Redesigning a minibinder for a Streptomyces STAS domain

The target is a STAS domain-containing protein from Streptomyces, possibly just one domain of the full protein.

Target sequence: MTVDPHHPSRSAPVTIAEADERHAVLAFAGDLDAPALGVLEELLLDPRLRRPGAWTLDMGDLTHIDLACAYALLRAVTRAPEPAVLTVRGARPAVHRTLRHAGLDTVATFVA

Starting binder, a helical design of 63 residues: MKEKIKELIKELIELAKKYEDKDKAWEKMNAAFFEFIKENPLSLEQEYEILNVRAKIHKILEQ

The site is mostly helical. Target Leu67, Ala68, Tyr71, Leu74 and His101 offer surfaces for packing, alongside charged residues such as Glu41, Asp66, Arg75, Arg97 and Arg100. The binder meets it with its second and third helices. All structures, and all gains or losses of binding, are computed rather than measured. Edited residues always belong to the binder, and their contact partners to the target.

1. Q: H58W replaces a third-helix histidine that packs against target Leu67, Thr98 and His101 and hydrogen-bonds to His101. Does it leave predicted binding better or worse than at the start? A: Much worse. No reliable complex emerges. The larger indole probably cannot reproduce histidine's close fit and hydrogen bond.

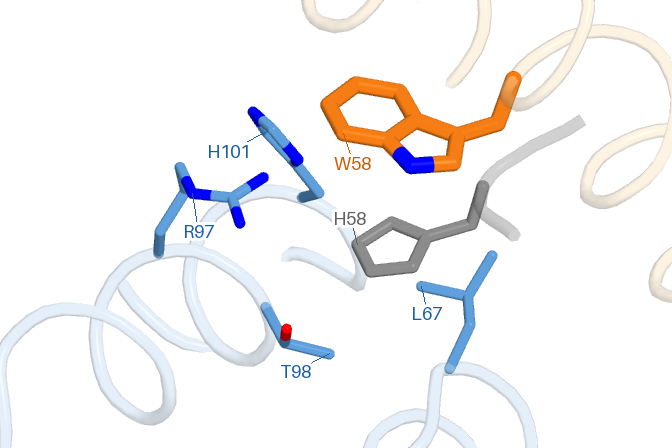
H58W with target Leu67, Arg97, Thr98 and His101, showing the old side chain in gray, the new one in orange and target residues in blue. Each close-up shows one of several predicted models, with close polar atoms joined by dashes; the description keeps to bonds found in a majority of the models.

2. Q: K22I replaces a second-helix lysine that grazes target His101. Relative to the starting design, is this variant a tighter or looser binder? A: Tighter, by prediction, and K22I is carried forward. Ile22 only brushes target Arg97 and His101, so contacts explain little. Removing a positive charge near the target's arginines may help.

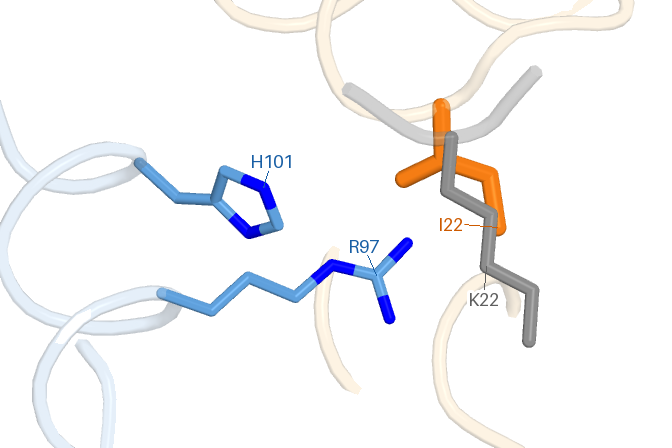
K22I with target Arg97 and His101.

3. Q: D23E/F34W/R54M alters Asp23, which pairs with target Arg97 and Arg100 and hydrogen-bonds to His101; Phe34, which rests on Tyr71, Leu74 and Gly103; and Arg54, which lightly touches Leu67, Tyr71, His101 and Ala102. Would it compromise the binder's hold? A: Yes, severely in the model. Glu23 loses Arg97, Trp34 loses Gly103, and Met54 packs against Tyr71. Binder Glu47 lets go of target Tyr71 and Arg79, and new contacts elsewhere apparently do not compensate. No single edit can be blamed.

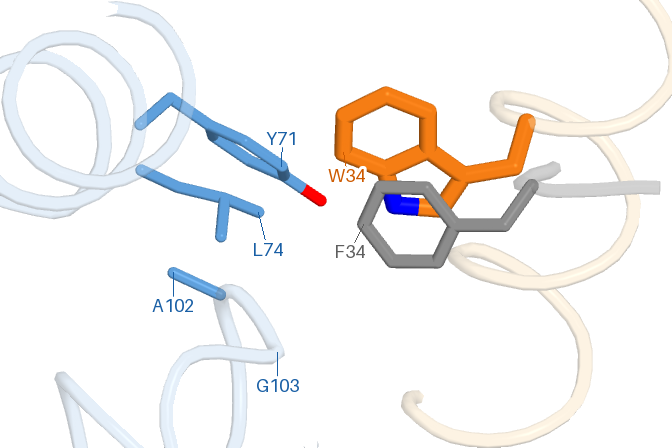
F34W with target Tyr71, Leu74, Ala102 and Gly103.

4. Q: R54M alone replaces that lightly touching third-helix arginine. Is binding better or worse than for the best design so far? A: Predicted to be far worse, with no dependable docking. Such faint contacts do not explain the loss, though arginine's charge or polar tip may matter.

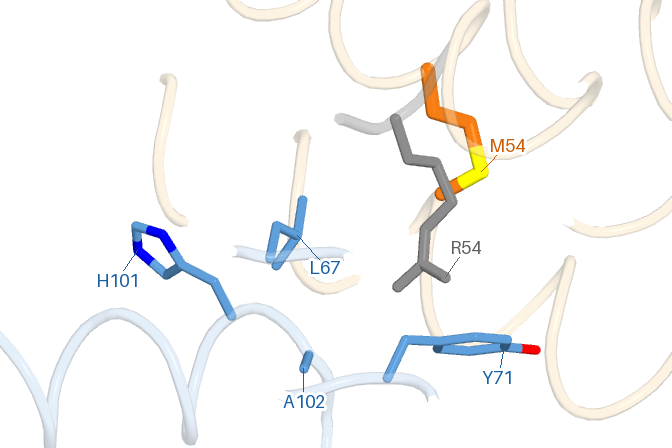
R54M with target Leu67, Tyr71, His101 and Ala102.

5. Q: F33K/L44F/L51A changes Phe33, which packs against target Tyr71; Leu44, which skims Arg75; and Leu51, which lies against Ala68 and Tyr71. Does this variant bind more tightly or loosely? A: Much more loosely, by prediction, and its placement is uncertain. Stripping hydrophobic cover from Tyr71 is a plausible cause, but the edits are not separated.

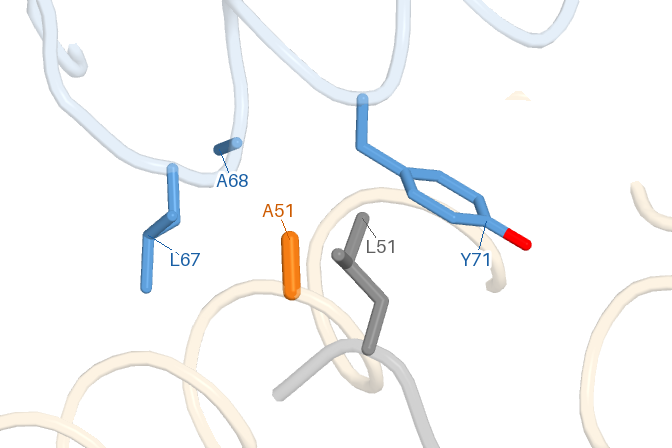
L51A with target Leu67, Ala68 and Tyr71.

6. Q: D23S removes the second-helix carboxylate that engages target Arg97, Arg100 and His101. Is the hold likely to suffer? A: Yes, the predicted loss is large, and no trustworthy binding mode remains. Short, neutral serine cannot form salt bridges, which probably anchor this end of the interface.

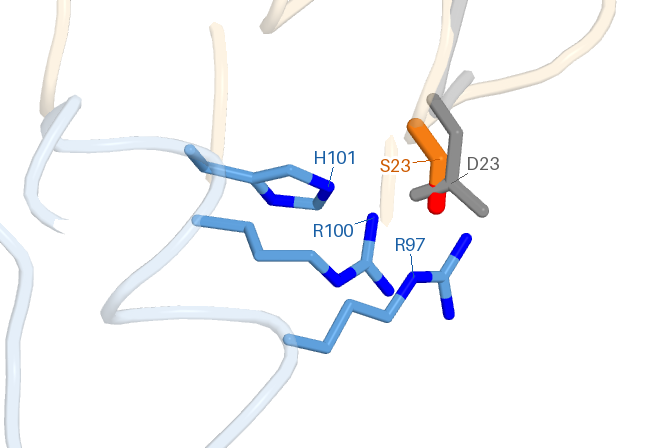
D23S, laid onto the earlier design's pose, with target Arg97, Arg100 and His101.

7. Q: I22M/N30W/F33L replaces Ile22, at the edge of target Arg97 and His101; Asn30, which hydrogen-bonds to the His101 backbone; and Phe33, against Tyr71. Does binding come out better or worse? A: Far worse in the calculation, which finds no convincing complex. A bulky ring may disrupt asparagine's backbone bond, although either other edit could contribute.

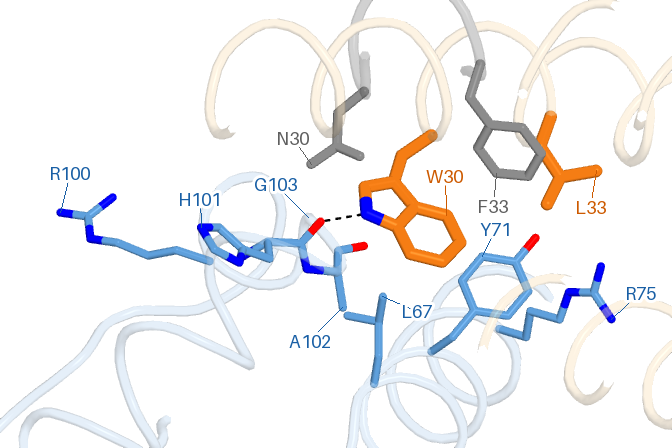
N30W and F33L with target Leu67, Tyr71, Arg75, Arg100, His101, Ala102 and Gly103.

8. Q: E62Q neutralizes a glutamate near the binder's C-terminus that pairs with target Arg97. Is the variant tighter or looser than the best design so far? A: Neither; predicted affinity is about equal, and the edit is not kept. Gln62 merely brushes target Thr98, and binder Glu47 loses its link to Arg79. Both salt bridges seem dispensable, perhaps because water competes well for exposed charges.

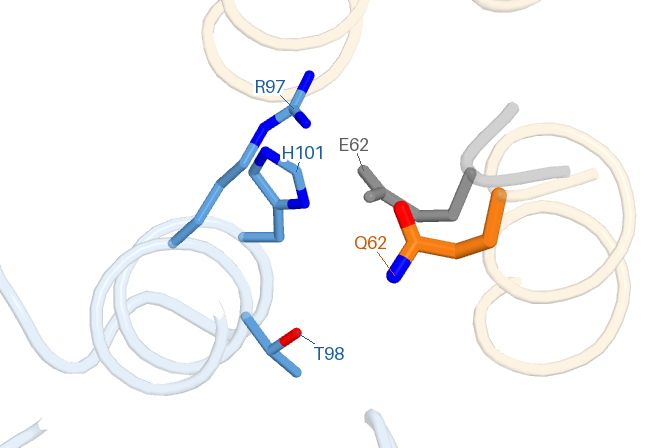
E62Q with target Arg97, Thr98 and His101.

9. Q: R54V puts a short, branched side chain where arginine grazes target Leu67, Tyr71, His101 and Ala102. Would it weaken the hold? A: Yes, sharply by prediction. Val54 only skims Leu67. Binder Tyr48 gains target Leu37, but binder Glu47 loses Tyr71 and Phe34 loses Gly103. Since methionine also fares badly, arginine may organize neighboring contacts in a way nonpolar side chains cannot.

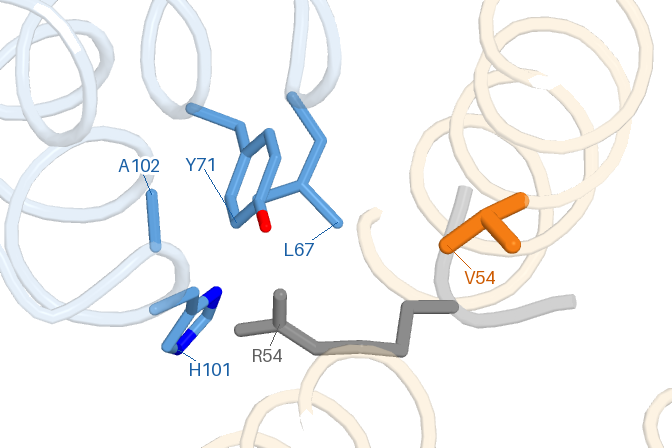
R54V with target Leu67, Tyr71, His101 and Ala102.

10. Q: I37L/E47A/E62D alters Ile37, in slight contact with target Tyr71; Glu47, which packs against and hydrogen-bonds to Tyr71 while pairing with Arg75 and Arg79; and Glu62, the partner of Arg97. Does binding improve or worsen? A: It is predicted to worsen greatly, leaving no well-defined complex. Alanine cannot make Glu47's polar bonds, a likely but unisolated cause.

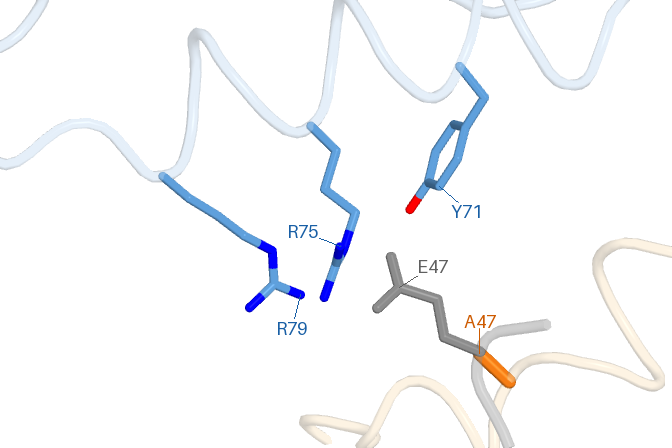
E47A, laid onto the earlier design's pose, with target Tyr71, Arg75 and Arg79.

11. Q: F33Y/A55H/E62R changes Phe33, against target Tyr71; Ala55, just touching Leu67; and Glu62, paired with Arg97. Is this a tighter or looser binder? A: Far looser in the model. Tyr33 adds a hydrogen bond to Tyr71, His55 brushes Asp66, Leu67 and Ala68, and Arg62 grazes Thr98. The Arg97 pairing and binder Glu47's link to Arg79 vanish, but E62Q tolerates those losses. Crowding at position 55 or repulsion at 62 may matter instead.

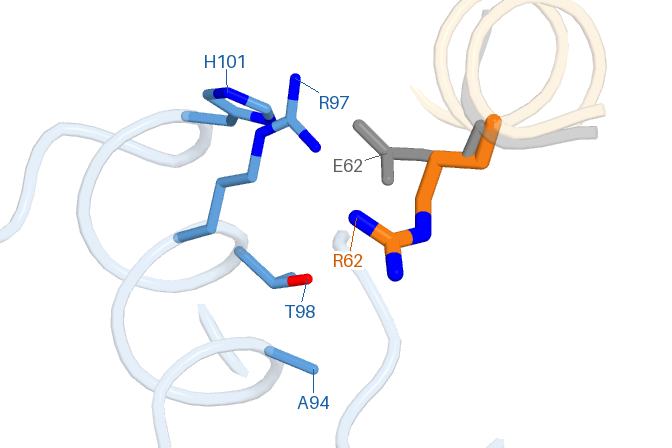
E62R with target Ala94, Arg97, Thr98 and His101.

12. Q: F34H swaps the second-helix ring resting on target Tyr71, Leu74 and Gly103 for a smaller, polar one. Would that compromise the hold? A: Yes, the computed drop is large. His34 makes no lasting contact, while binder Glu47 loses target Arg79 and settles against Arg75. This patch probably needs a nonpolar ring that fills it.

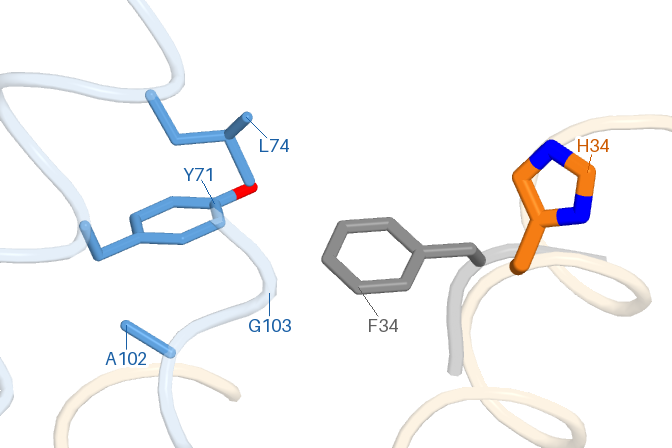
F34H with target Tyr71, Leu74, Ala102 and Gly103.

13. Q: F33N/F34V/H58L replaces three rings: Phe33 on target Tyr71; Phe34 on Tyr71, Leu74 and Gly103; and His58 on Leu67, Thr98 and His101. Is binding better or worse? A: Much worse, by prediction. Asn33 scarcely reaches Tyr71, Val34 and Leu58 have no steady partners, and the binder shifts, with its Trp26 leaving target Leu67. Together, the replacements probably remove too much fitted surface.

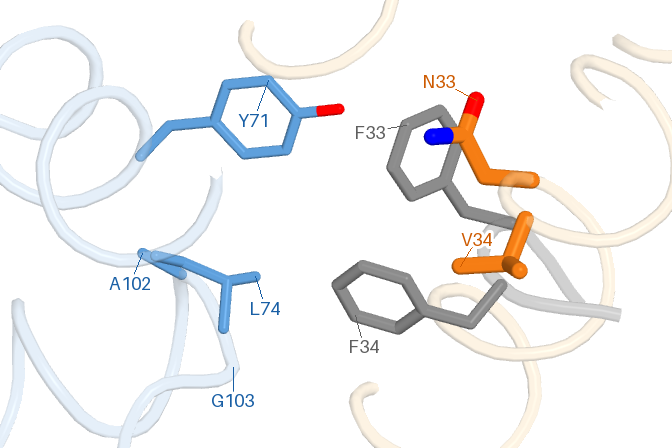
F34V and F33N with target Tyr71, Leu74, Ala102 and Gly103.

14. Q: I22T/D23L/E47M changes Ile22, which skims target Arg97 and His101; Asp23, bonded to Arg97, Arg100 and His101; and Glu47, bonded to Tyr71, Arg75 and Arg79. Is the variant tighter or looser? A: Predicted to be far looser, without a credible docked structure. Losing two acids that face arginines is a likely reason, consistent with D23S.

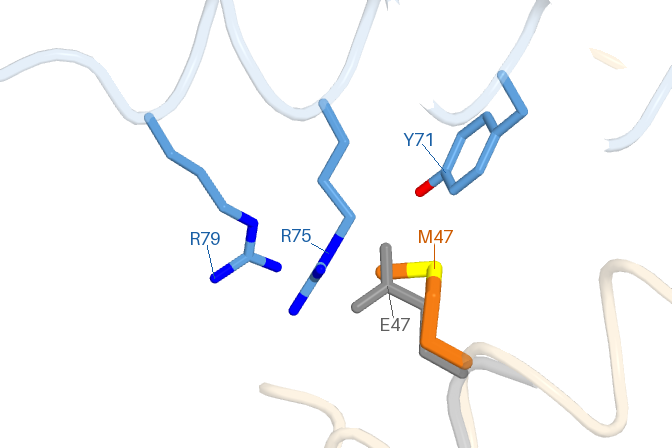
E47M, laid onto the earlier design's pose, with target Tyr71, Arg75 and Arg79.

15. Q: Y48R/N52L/K59R alters three third-helix residues: Tyr48, which hydrogen-bonds to target Glu41, and Asn52 and Lys59, which have no steady partners. Would it compromise the hold? A: Unlikely; the predicted hold tightens, and all three edits join K22I in the best design so far. Arg48 forms a salt bridge with Glu41 and Arg59 with Asp66. Leu52 stays out of contact, and binder Phe34 loses target Gly103. Matching the two acids plausibly helps, though no edit can be credited alone.

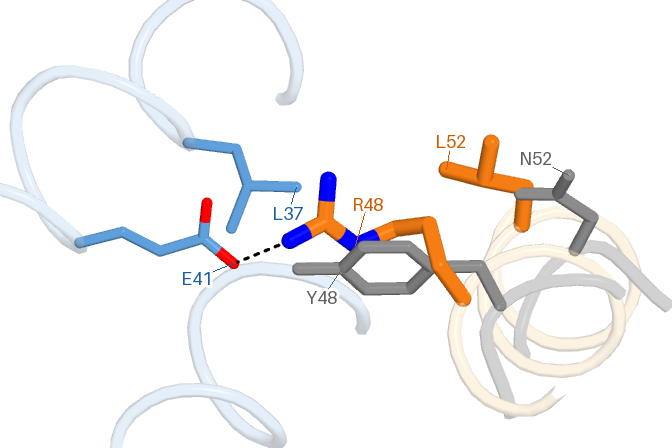
Y48R and N52L with target Leu37 and Glu41.

16. Q: W26F shrinks the second-helix ring lying against target Leu67 and His101. Is binding better or worse than for the best design so far? A: Neither; predicted binding looks about equal, so Trp26 stays. Phe26 keeps both contacts, while binder Ile22 packs against His101 and Ala55 against Leu67. A smaller aromatic seems sufficient.

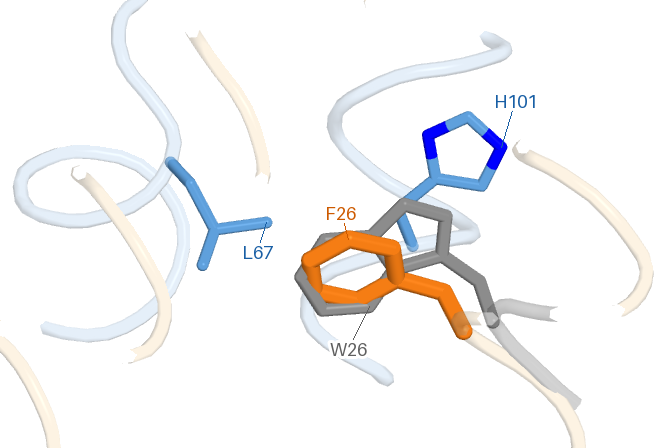
W26F with target Leu67 and His101.

17. Q: E47V/R54Q/R59V replaces Glu47, bonded to target Tyr71 and Arg75; Arg54, lightly touching Leu67, Tyr71, His101 and Ala102; and Arg59, paired with Asp66. Does it bind more tightly or loosely? A: Much more loosely in the model, with no reliable placement. Removing two salt bridges and the sensitive Arg54 could each contribute.

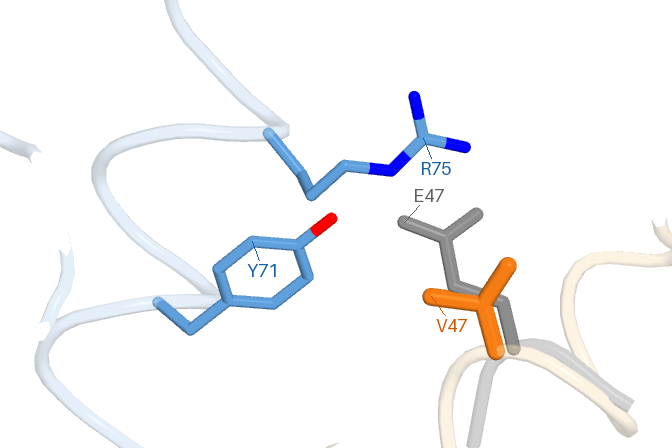
E47V, laid onto the earlier design's pose, with target Tyr71 and Arg75.

18. Q: W26T/H58F/R59M changes Trp26, against target Leu67 and His101; His58, which touches both plus Thr98 and hydrogen-bonds to His101; and Arg59, paired with Asp66. Is the hold likely to suffer? A: Yes, greatly by prediction, and docking becomes uncertain. Threonine covers less surface, phenylalanine lacks histidine's hydrogen bond and methionine has no charge, so the loss may be shared.

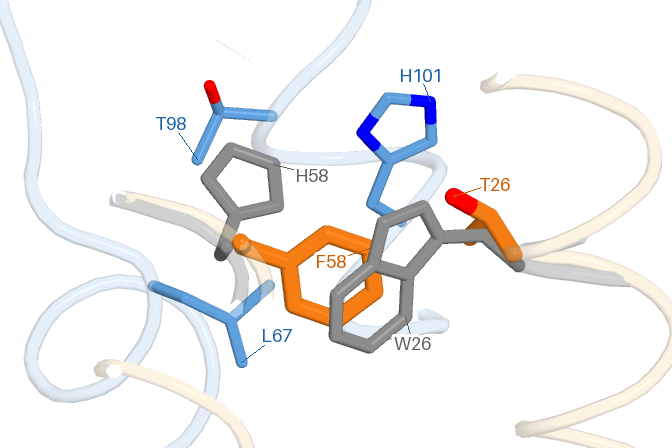
H58F and W26T, laid onto the earlier design's pose, with target Leu67, Thr98 and His101.

The best design overall is K22I/Y48R/N52L/K59R. It is predicted to bind far better than the starting design, through a confidently modelled interface.

Final sequence: MKEKIKELIKELIELAKKYEDIDKAWEKMNAAFFEFIKENPLSLEQEREILLVRAKIHRILEQ

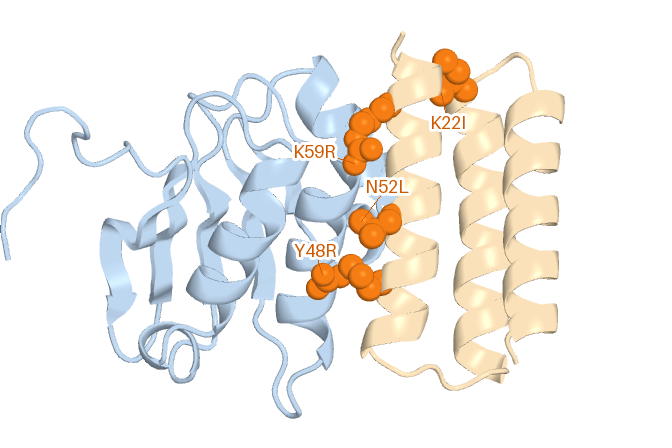
The final complex, with the target pale blue, the binder pale orange and side chains that differ from the start as orange spheres.

What does this target want? The predictions favor a fitted, largely hydrophobic center. Binder Phe33, Phe34 and Leu51 surround target Tyr71, with Phe34 also covering Leu74. Tryptophan or phenylalanine at binder position 26 covers Leu67 and His101. Target His101 also takes hydrogen bonds from binder Asp23, His58 and, through its backbone, Asn30.

Around that center, the predictions favor complementary charges: binder Asp23 for target Arg100, Glu47 for Arg75, Arg48 for Glu41 and Arg59 for Asp66. They also prefer isoleucine to lysine at binder position 22, and Arg54 despite its faint contacts, while position 62 tolerates glutamine.

Single edits argue against enlarging binder His58, neutralizing Asp23, making Phe34 polar or making Arg54 hydrophobic. The case for positions 30, 33, 47, 48, 51 and 59 is less certain, since they change only in combination.